Student: The target is a calcium-binding protein from Cyanophyceae: MGGVTIDGKAGFDTIIGTNQNDSLTGGDGNDILTGGGGNDTLRGGTGYDRFNFNSASDGIDKIIDFNVNEDIIAISAQGFGSTDFLAGSTISADQFRIGTGAGDASDRFIYNQKTGALFFDADGIGGAAQVKIATLSTGLAMTNSNIHVF

The starting design is a 91-residue minibinder: DEERRLRRMQEAAERLQRDPAARAAFLRRRGLSALPPSAEPFFIIIGENSAFEDYPGPDDGEYSALVTFRDADGNTVPPRMSADEFLDSLQ

Co-folded model of the target and the binder:
Amino acid sequence: MGGVTIDGKAGFDTIIGTNQNDSLTGGDGNDILTGGGGNDTLRGGTGYDRFNFNSASDGIDKIIDFNVNEDIIAISAQGFGSTDFLAGSTISADQFRIGTGAGDASDRFIYNQKTGALFFDADGIGGAAQVKIATLSTGLAMTNSNIHVF
Amino acid sequence: DEERRLRRMQEAAERLQRDPAARAAFLRRRGLSALPPSAEPFFIIIGENSAFEDYPGPDDGEYSALVTFRDADGNTVPPRMSADEFLDSLQ
């Protein structure tokens, strides 16, 4: 079974894909895209777009056009660890690192500017391996303010 | 207001994805009891009418929902519904 290709076109759209490899486009307007399981291709389009991730085990999504000035990545507190994340807030600066991996025990999301990879690490420098959740563009000026919790 | 209503639709869609009891209730209310009660949505669209140009259904409000499942033959069911129909199907 193949995934779906969905284009929201204009307007404020919410699109939730399948558990397969989907292609989701928000289009114009402020859109909410959830790839679901599988390795999805997501394109926000114009506007202030939100890319939802329900868990670190939902595959690896490629976000084609992430704009650090307009768009956010939203992670589920329940799916990523409710003791580490407060629903309704951004992650703290201590929880975010630009690099190839965690630098200390507080790091949770790591963005590799050279590859575009975004990783989640459940315990930072601890024993758990980091998990790739997305590929963004290379060279983005990502900060903790780009990662929100729901 | 419309923002709160949109948020309720978004939360309901997420519940349908994660909660089999919500799916079973939805299937009964939509007359889709031929599907298994554990059926997961294939995909969900909540949006303004432009998102539904390729999906027939009501267009008498600002927002509509499309919640699809696959039947045993691999076909997608059911069609697009209004925001009111969608929210009512989850009660």
């Amino acid at each position: 079974m193949g995934g779906v290709t969905i284009d929201g076109k204009a307007g404020f759209d919410t699109i939730i894909g399948t558990n397969q490899n989907d292609s989701l486009t928000g289009g114009d307007g402020n859109d909410i895209l959830t790839g679901g399981g599988g390795n999805d291709t997501l394109r926000g389009g114009t506007g202030y777009d939100r890319f939802n991730f329900n868990s670190a085990s939902d595959g690896i999504d490629k976000i084609i056009d992430f704009n650090v000035n307009e768009d956010i990545i939203a992670i589920s507190a329940q799916g990523f660890g409710s003791t580490d994340f407060l629903a309704g807030s951004t992650i703290s600066a201590d929880q975010f690192r630009i690099g190839t991996g965690a630098g200390d025990a507080s790091d949770r999301f790591i963005y590799n500017q050279k590859t575009g990879a975004l990783f989640f690490d459940a315990d930072g420098i601890g024993g758990a391996a980091q998990v790739k959740i997305a590929t963004l563009s290379t060279g983005l000026a990502m900060t903790n303010s780009n990662i929100h919790v729901f | 207001d419309e923002e709160r209503r949109l948020r309720r639709m978004q939360e309901a869609a997420e519940r349908l994805q994660r909660d089999p009891a919500a799916r079973a209730a939805f299937l009964r209310r939509r007359g889709l009891s031929a599907l298994p009660p554990s059926a997961e949505p294939f995909f969900i669209i909540i949006g303004e009418n432009s998102a539904f140009e390729d999906y027939p259904g009501p267009d008498d409000g600002e927002y509509s929902a499309l919640v699809t499942f696959r039947d045993a033959d691999g076909n997608t069911v059911p069609p697009r519904m209004s925001a009111d129909e969608f929210l009512d199907s989850l009660q």

Where do they meet?

Tutor: The binder's first strand pairs with a target strand, Ile44 and Ile46 making backbone hydrogen bonds to target Ile16 and Thr14. Binder Phe42, Phe43 and Ile45 cover a patch around target Val4, Ile6 and Thr18, with the binder's first helix and a loop alongside. All structures and outcomes here are computed, not measured.

Student: How do the binder replacements Glu14Arg, Glu40Asp and Asp54Ser compare with the start?

Tutor: Binding is likely much impaired, and no reliable complex emerges. Glu14 only grazes target Asn52 and Phe150, and the other two contribute little, so the contacts don't explain it.

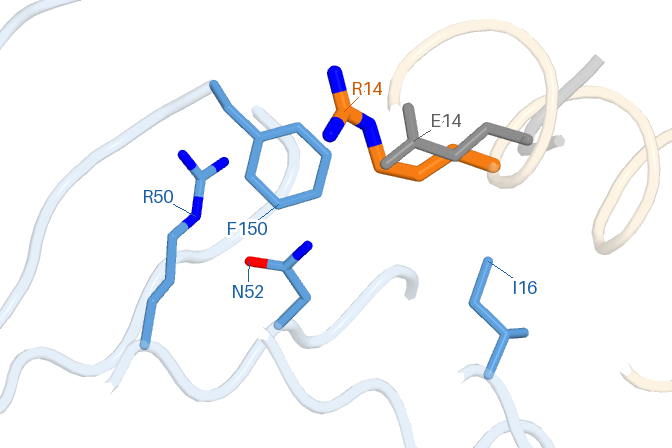
Glu14Arg is shown with target Ile16, Arg50, Asn52 and Phe150, the old side chain gray, the new orange and the target blue. Only one of the repeated predictions is pictured each time, with dashes for its possible hydrogen bonds; some don't hold up in repeat predictions, and the text doesn't count them.

Student: Would Gln10Phe, Phe43Asn and Ile45Met make the complex more or less stable?

Tutor: Far less stable, by prediction, with the binder's placement uncertain. Phe43 normally lies against target Val4, Ile6, Gly17 and Thr18, which small, polar asparagine probably covers poorly. Phenylalanine also cannot supply Gln10's hydrogen bond to target Thr14.

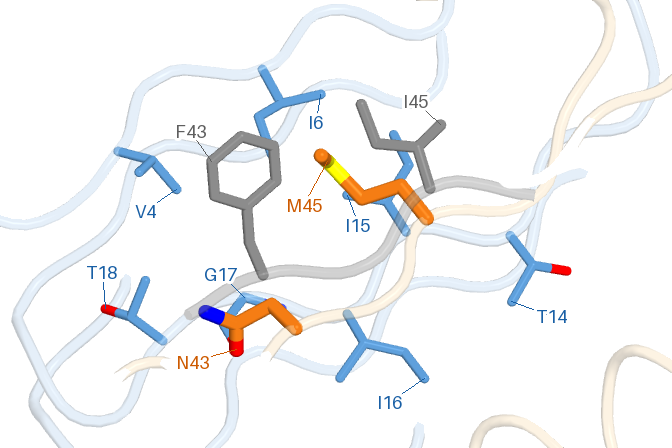
Phe43Asn and Ile45Met are overlaid on the earlier pose by target Val4, Ile6 and Thr18.

Student: What is expected from Ile44Arg with Ile45Met?

Tutor: Probably greatly diminished binding, without a dependable pose. These isoleucines rest on target Ile16 and Ile6, respectively. Their branched, nonpolar side chains favor strands and may fit better than long, flexible ones.

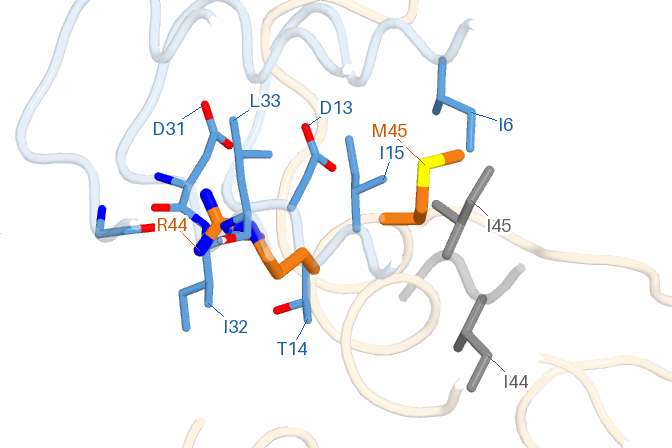
Ile44Arg and Ile45Met are overlaid on the earlier pose near target Ile6, Thr14 and Ile32.

Student: How would you classify Glu14Ser, Phe43Tyr and Ser50Met together?

Tutor: As sharply affinity-reducing in the model, which cannot place the binder. Tyrosine's hydroxyl may be unwelcome near target Val4 and Ile6, while methionine lacks Ser50's hydroxyl for bonding to target Ala10's backbone.

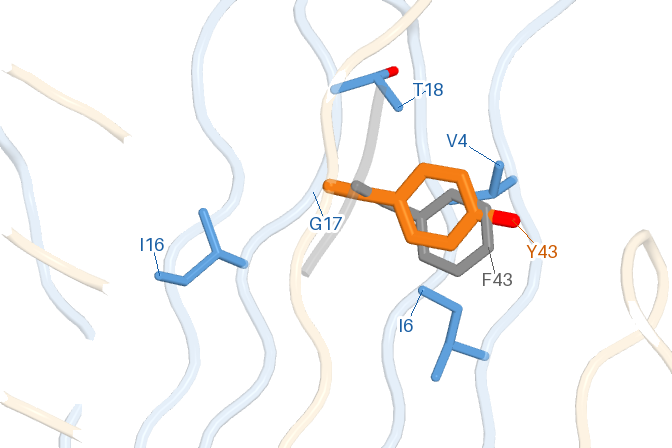
Phe43Tyr appears with target Val4, Ile6 and Thr18.

Student: Stronger or weaker with Phe42Tyr and Glu48Trp?

Tutor: Predicted stronger, so this becomes the baseline, the design that further replacements build on. Tyr42 keeps the ring's packing against target Val4 and Thr18. Trp48 trades contact with target Gly11 for a brush with Ala10 and Asp13, and binder Gln10 loses its packing on target Thr14. None of this clearly explains the gain.

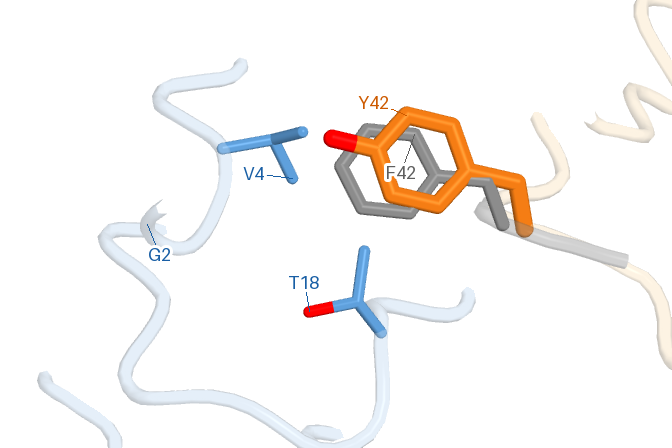
Phe42Tyr appears with target Gly2, Val4 and Thr18.

Student: Do Phe43Leu and Ile46Ala make the binder stickier?

Tutor: No, it is predicted to be far less sticky, with no settled pose. Leucine lacks Phe43's broad ring, and alanine removes most of the side chain lying on target Thr14. Being nonpolar is apparently not enough.

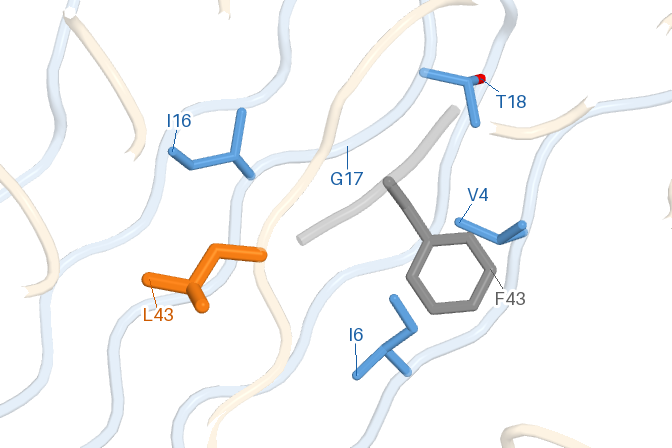
Phe43Leu is overlaid on the earlier pose by target Val4, Ile6 and Thr18.

Student: How do Tyr42Ser, Tyr55Glu and Arg70Asn compare with the baseline?

Tutor: Predicted binding is severely impaired, and the arrangement unresolved. Tyr55 and Arg70 only skim the target, so I suspect the loss of Tyr42's ring from target Val4 and Thr18.

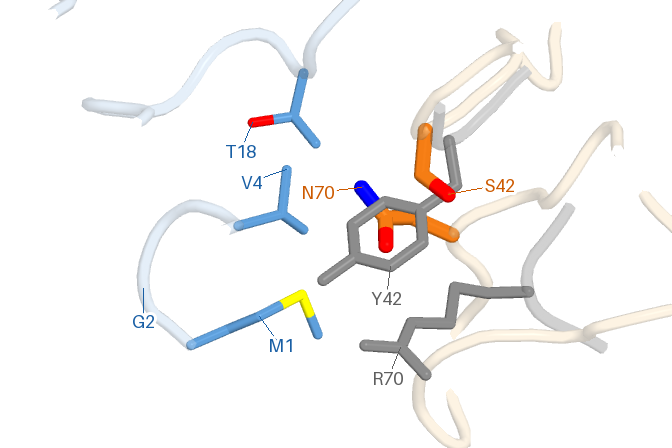
Tyr42Ser and Arg70Asn appear with target Met1, Val4 and Thr18.

Student: Is the complex more or less stable with Trp48Arg and Pro79Val?

Tutor: More stable in the model, and both carry forward. Arg48 just reaches target Asp13, whose negative charge may attract it, while position 79 makes no lasting contact before or after. Binder Gln10 gains packing on target Thr14 and Ile32. Either replacement could be responsible.

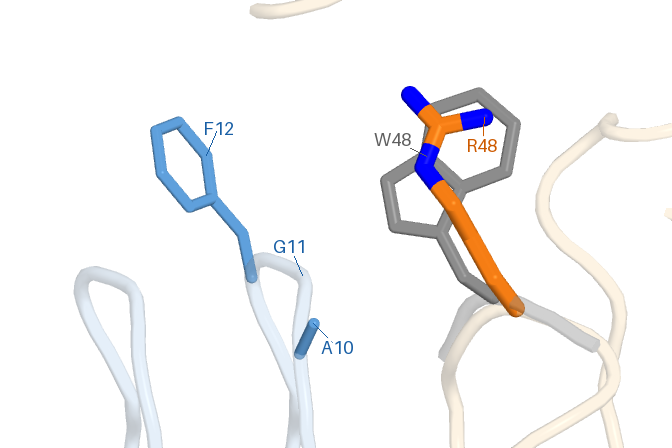
Trp48Arg appears with target Ala10, Gly11 and Phe12.

Student: What should I expect from Ile44Val and Gly47Asp?

Tutor: Expect greatly diminished binding, with no trustworthy structure. Valine offers target Ile16 less surface. Gly47 sits close to target Phe12 and Asp13, where aspartate could bring crowding and charge repulsion.

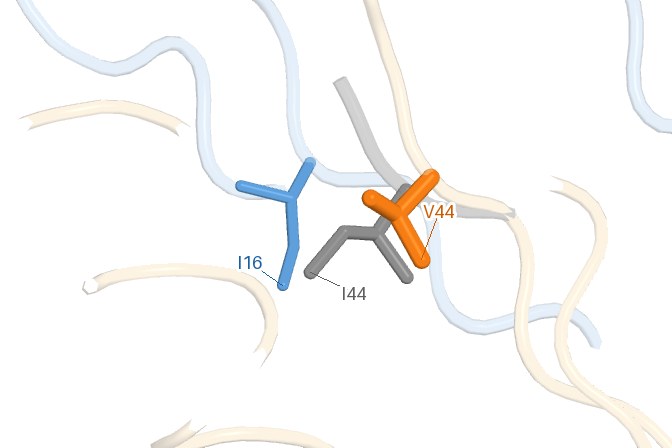
Ile44Val appears with target Ile16.

Student: Is Ile44Trp with Ile45Trp affinity-enhancing, affinity-reducing or neutral?

Tutor: Strongly affinity-reducing, by prediction, and no convincing complex forms. Bulky rings where the isoleucines meet target Ile16 and Ile6 may keep the strands from pairing.

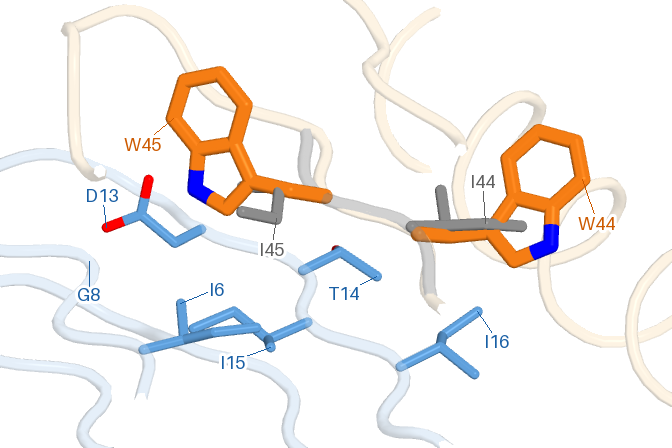
Ile44Trp and Ile45Trp appear with target Ile6, Thr14 and Ile16.

Student: And Gln10Arg with Tyr42Met: stronger or weaker?

Tutor: Computed to be much weaker. Arg10 still lies against target Thr14 and Ile32 but loses glutamine's hydrogen bond to Thr14. Met42 only grazes target Thr18, where tyrosine packs. Both losses may matter.

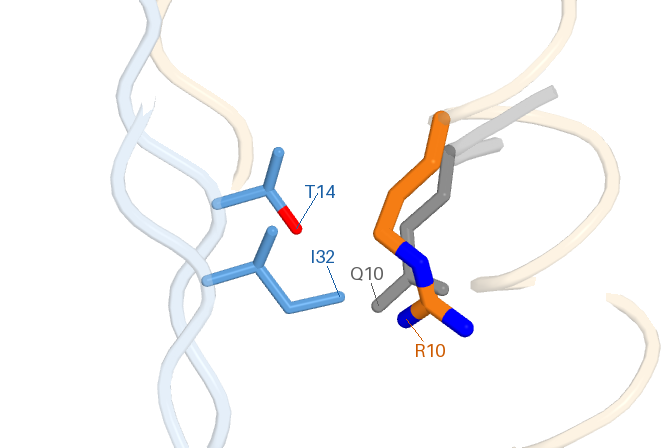
Gln10Arg appears with target Thr14 and Ile32.

Student: Is the binder stickier with Ala13Ser, Tyr42Phe and Phe43Asp?

Tutor: No, far less sticky in the model, with no clear binding mode. Phe42 is tolerated in the starting design, and Ala13 hardly reaches target Ile16. The likeliest cost is putting a charge against target Val4 and Ile6.

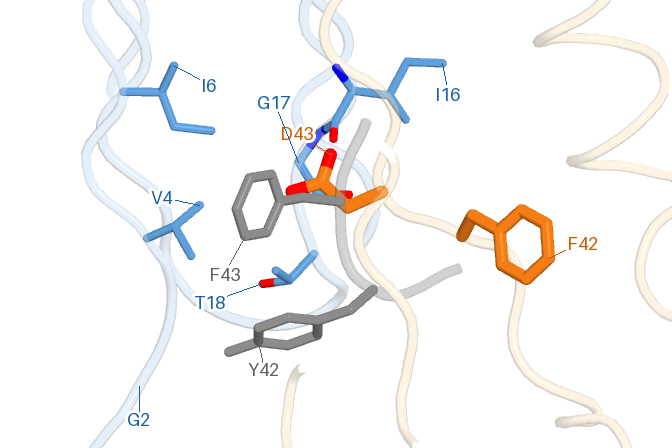
Tyr42Phe and Phe43Asp are overlaid on the earlier pose by target Val4, Ile6 and Thr18.

Student: How does the round with Glu14Leu, Ala51Lys and Tyr63Asp compare?

Tutor: Expected binding is much impaired. Leu14 gains packing on target Phe150, but Lys51 gives up alanine's fit against target Gly8. In the baseline, Tyr63 packs against target Phe12 and hydrogen-bonds to its backbone, whereas Asp63 does neither. The losses seem to outweigh the gain.

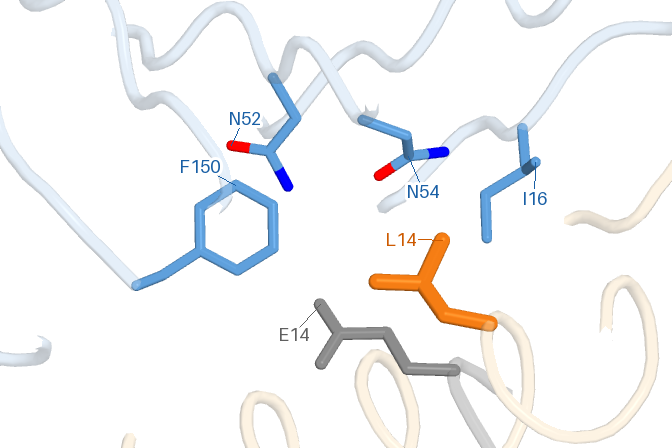
Glu14Leu appears with target Ile16, Asn52 and Phe150.

Student: More or less stable with Phe43Thr and Arg48Ser?

Tutor: Predicted far less stable, leaving the pose undetermined. Threonine suits strands but probably cannot fill the ring's space over target Val4 and Ile6. Serine also forfeits any charge attraction to target Asp13.

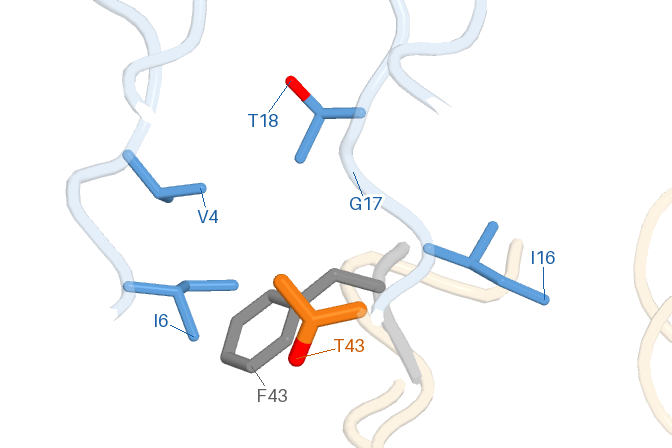
Phe43Thr appears with target Val4, Ile6 and Thr18.

Student: What is the expected outcome of Ile46His, Ser50Glu and Tyr63Trp?

Tutor: Probably greatly diminished binding. His46 hydrogen-bonds to target Asp13, but isoleucine's backbone pairing and packing with target Thr14 disappear. Positions 50 and 63 let go of target Lys9 and Phe12. The binder shifts, and new contacts, including a backbone bond from Phe43 to target Ile16, apparently fail to compensate.

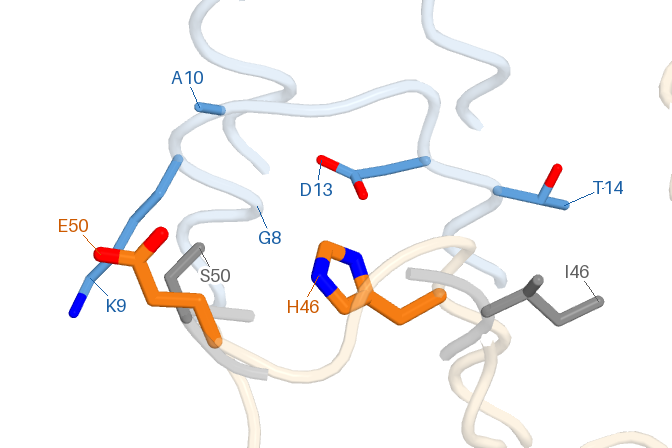
Ile46His and Ser50Glu appear with target Lys9, Asp13 and Thr14.

Student: How would you classify Leu6Val, Gly47Ala and Glu53Gln?

Tutor: As affinity-enhancing in the prediction, and all join the baseline. Val6 keeps leucine's contact with target Phe12, which binder Glu3 now also meets. Ala47 lightly touches target Gly8 and Asp13. Gln53 loses the salt bridge to target Lys9, suggesting that it is dispensable, though no single replacement can be credited.

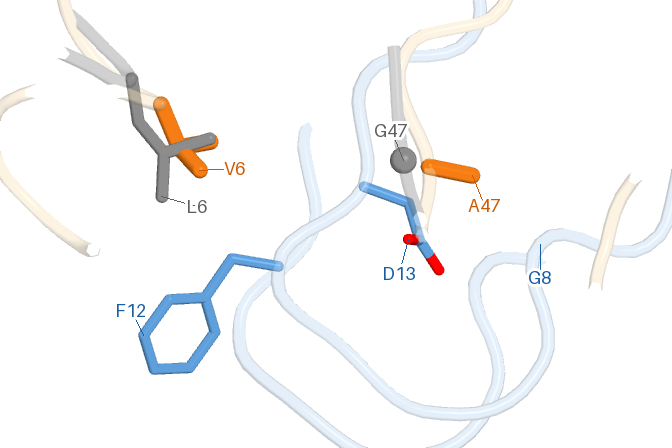
Leu6Val and Gly47Ala appear with target Gly8, Phe12 and Asp13.

Student: Do Arg7Ile, Arg48Leu and Tyr63Leu make it stickier?

Tutor: No, much less sticky, as modelled. Ile7 removes a positive charge near target Arg50, which ought to help. However, Leu63 loses the hydrogen bond to target Phe12's backbone, and Leu48 offers target Asp13 no opposite charge, which may cost more.

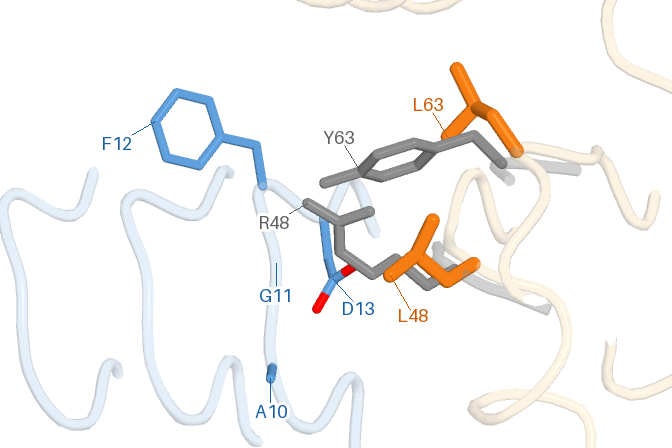
Arg48Leu and Tyr63Leu appear with target Ala10, Phe12 and Asp13.

Student: How do Gln17Tyr and Ile44Tyr fare against the baseline?

Tutor: Binding is predicted to be badly impaired, with no credible placement. Gln17 and Ile44 both rest on target Ile16, so larger rings may compete for room there.

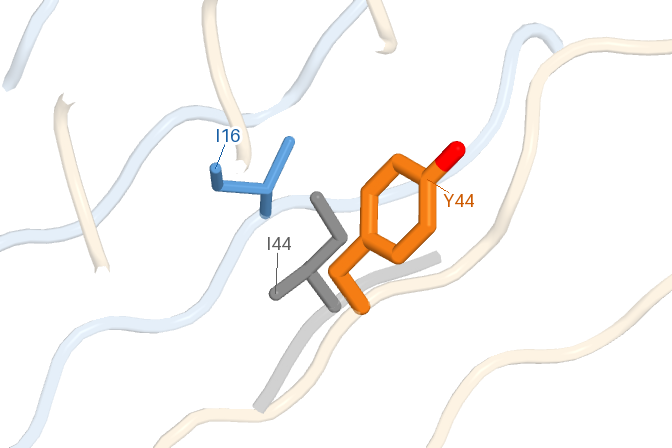
Ile44Tyr appears with target Ile16.

Student: Which design is best overall?

Tutor: The one carrying Leu6Val, Phe42Tyr, Gly47Ala, Glu48Arg, Glu53Gln and Pro79Val. It has a confidently modelled interface and is predicted to bind far better than the start: DEERRVRRMQEAAERLQRDPAARAAFLRRRGLSALPPSAEPYFIIIARNSAFQDYPGPDDGEYSALVTFRDADGNTVPVRMSADEFLDSLQ

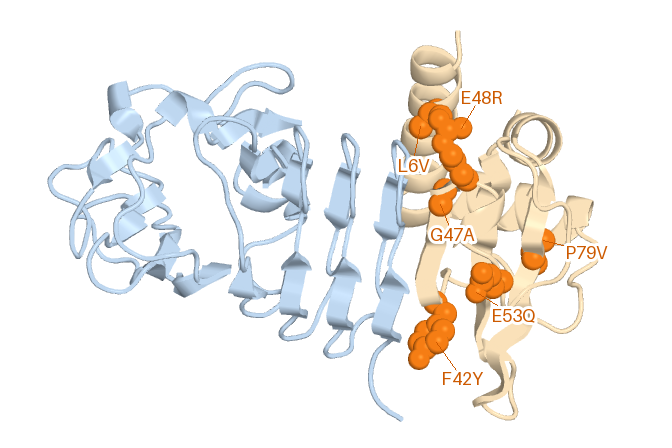
The final complex shows the target in pale blue and the binder in pale orange, with changed side chains as orange spheres.

Student: So what does this target want from a binder?

Tutor: The predictions favor a strand paired with target Thr14 and Ile16, carrying phenylalanine at binder position 43, isoleucines at 44 to 46, and an aromatic ring at 42. Around it, they favor Gln10 against target Thr14 and Ile32, Tyr63 bonded to target Phe12's backbone, and a nonpolar residue at 6 against that same phenylalanine. Small alanine suits position 47, and arginine suits 48, near target Asp13.

They disfavor shrinking, enlarging or charging binder residues 43 to 46, or replacing Tyr63. Every round combines replacements, so these preferences are inferences, but the predicted gains all come from keeping that core and adjusting its surroundings.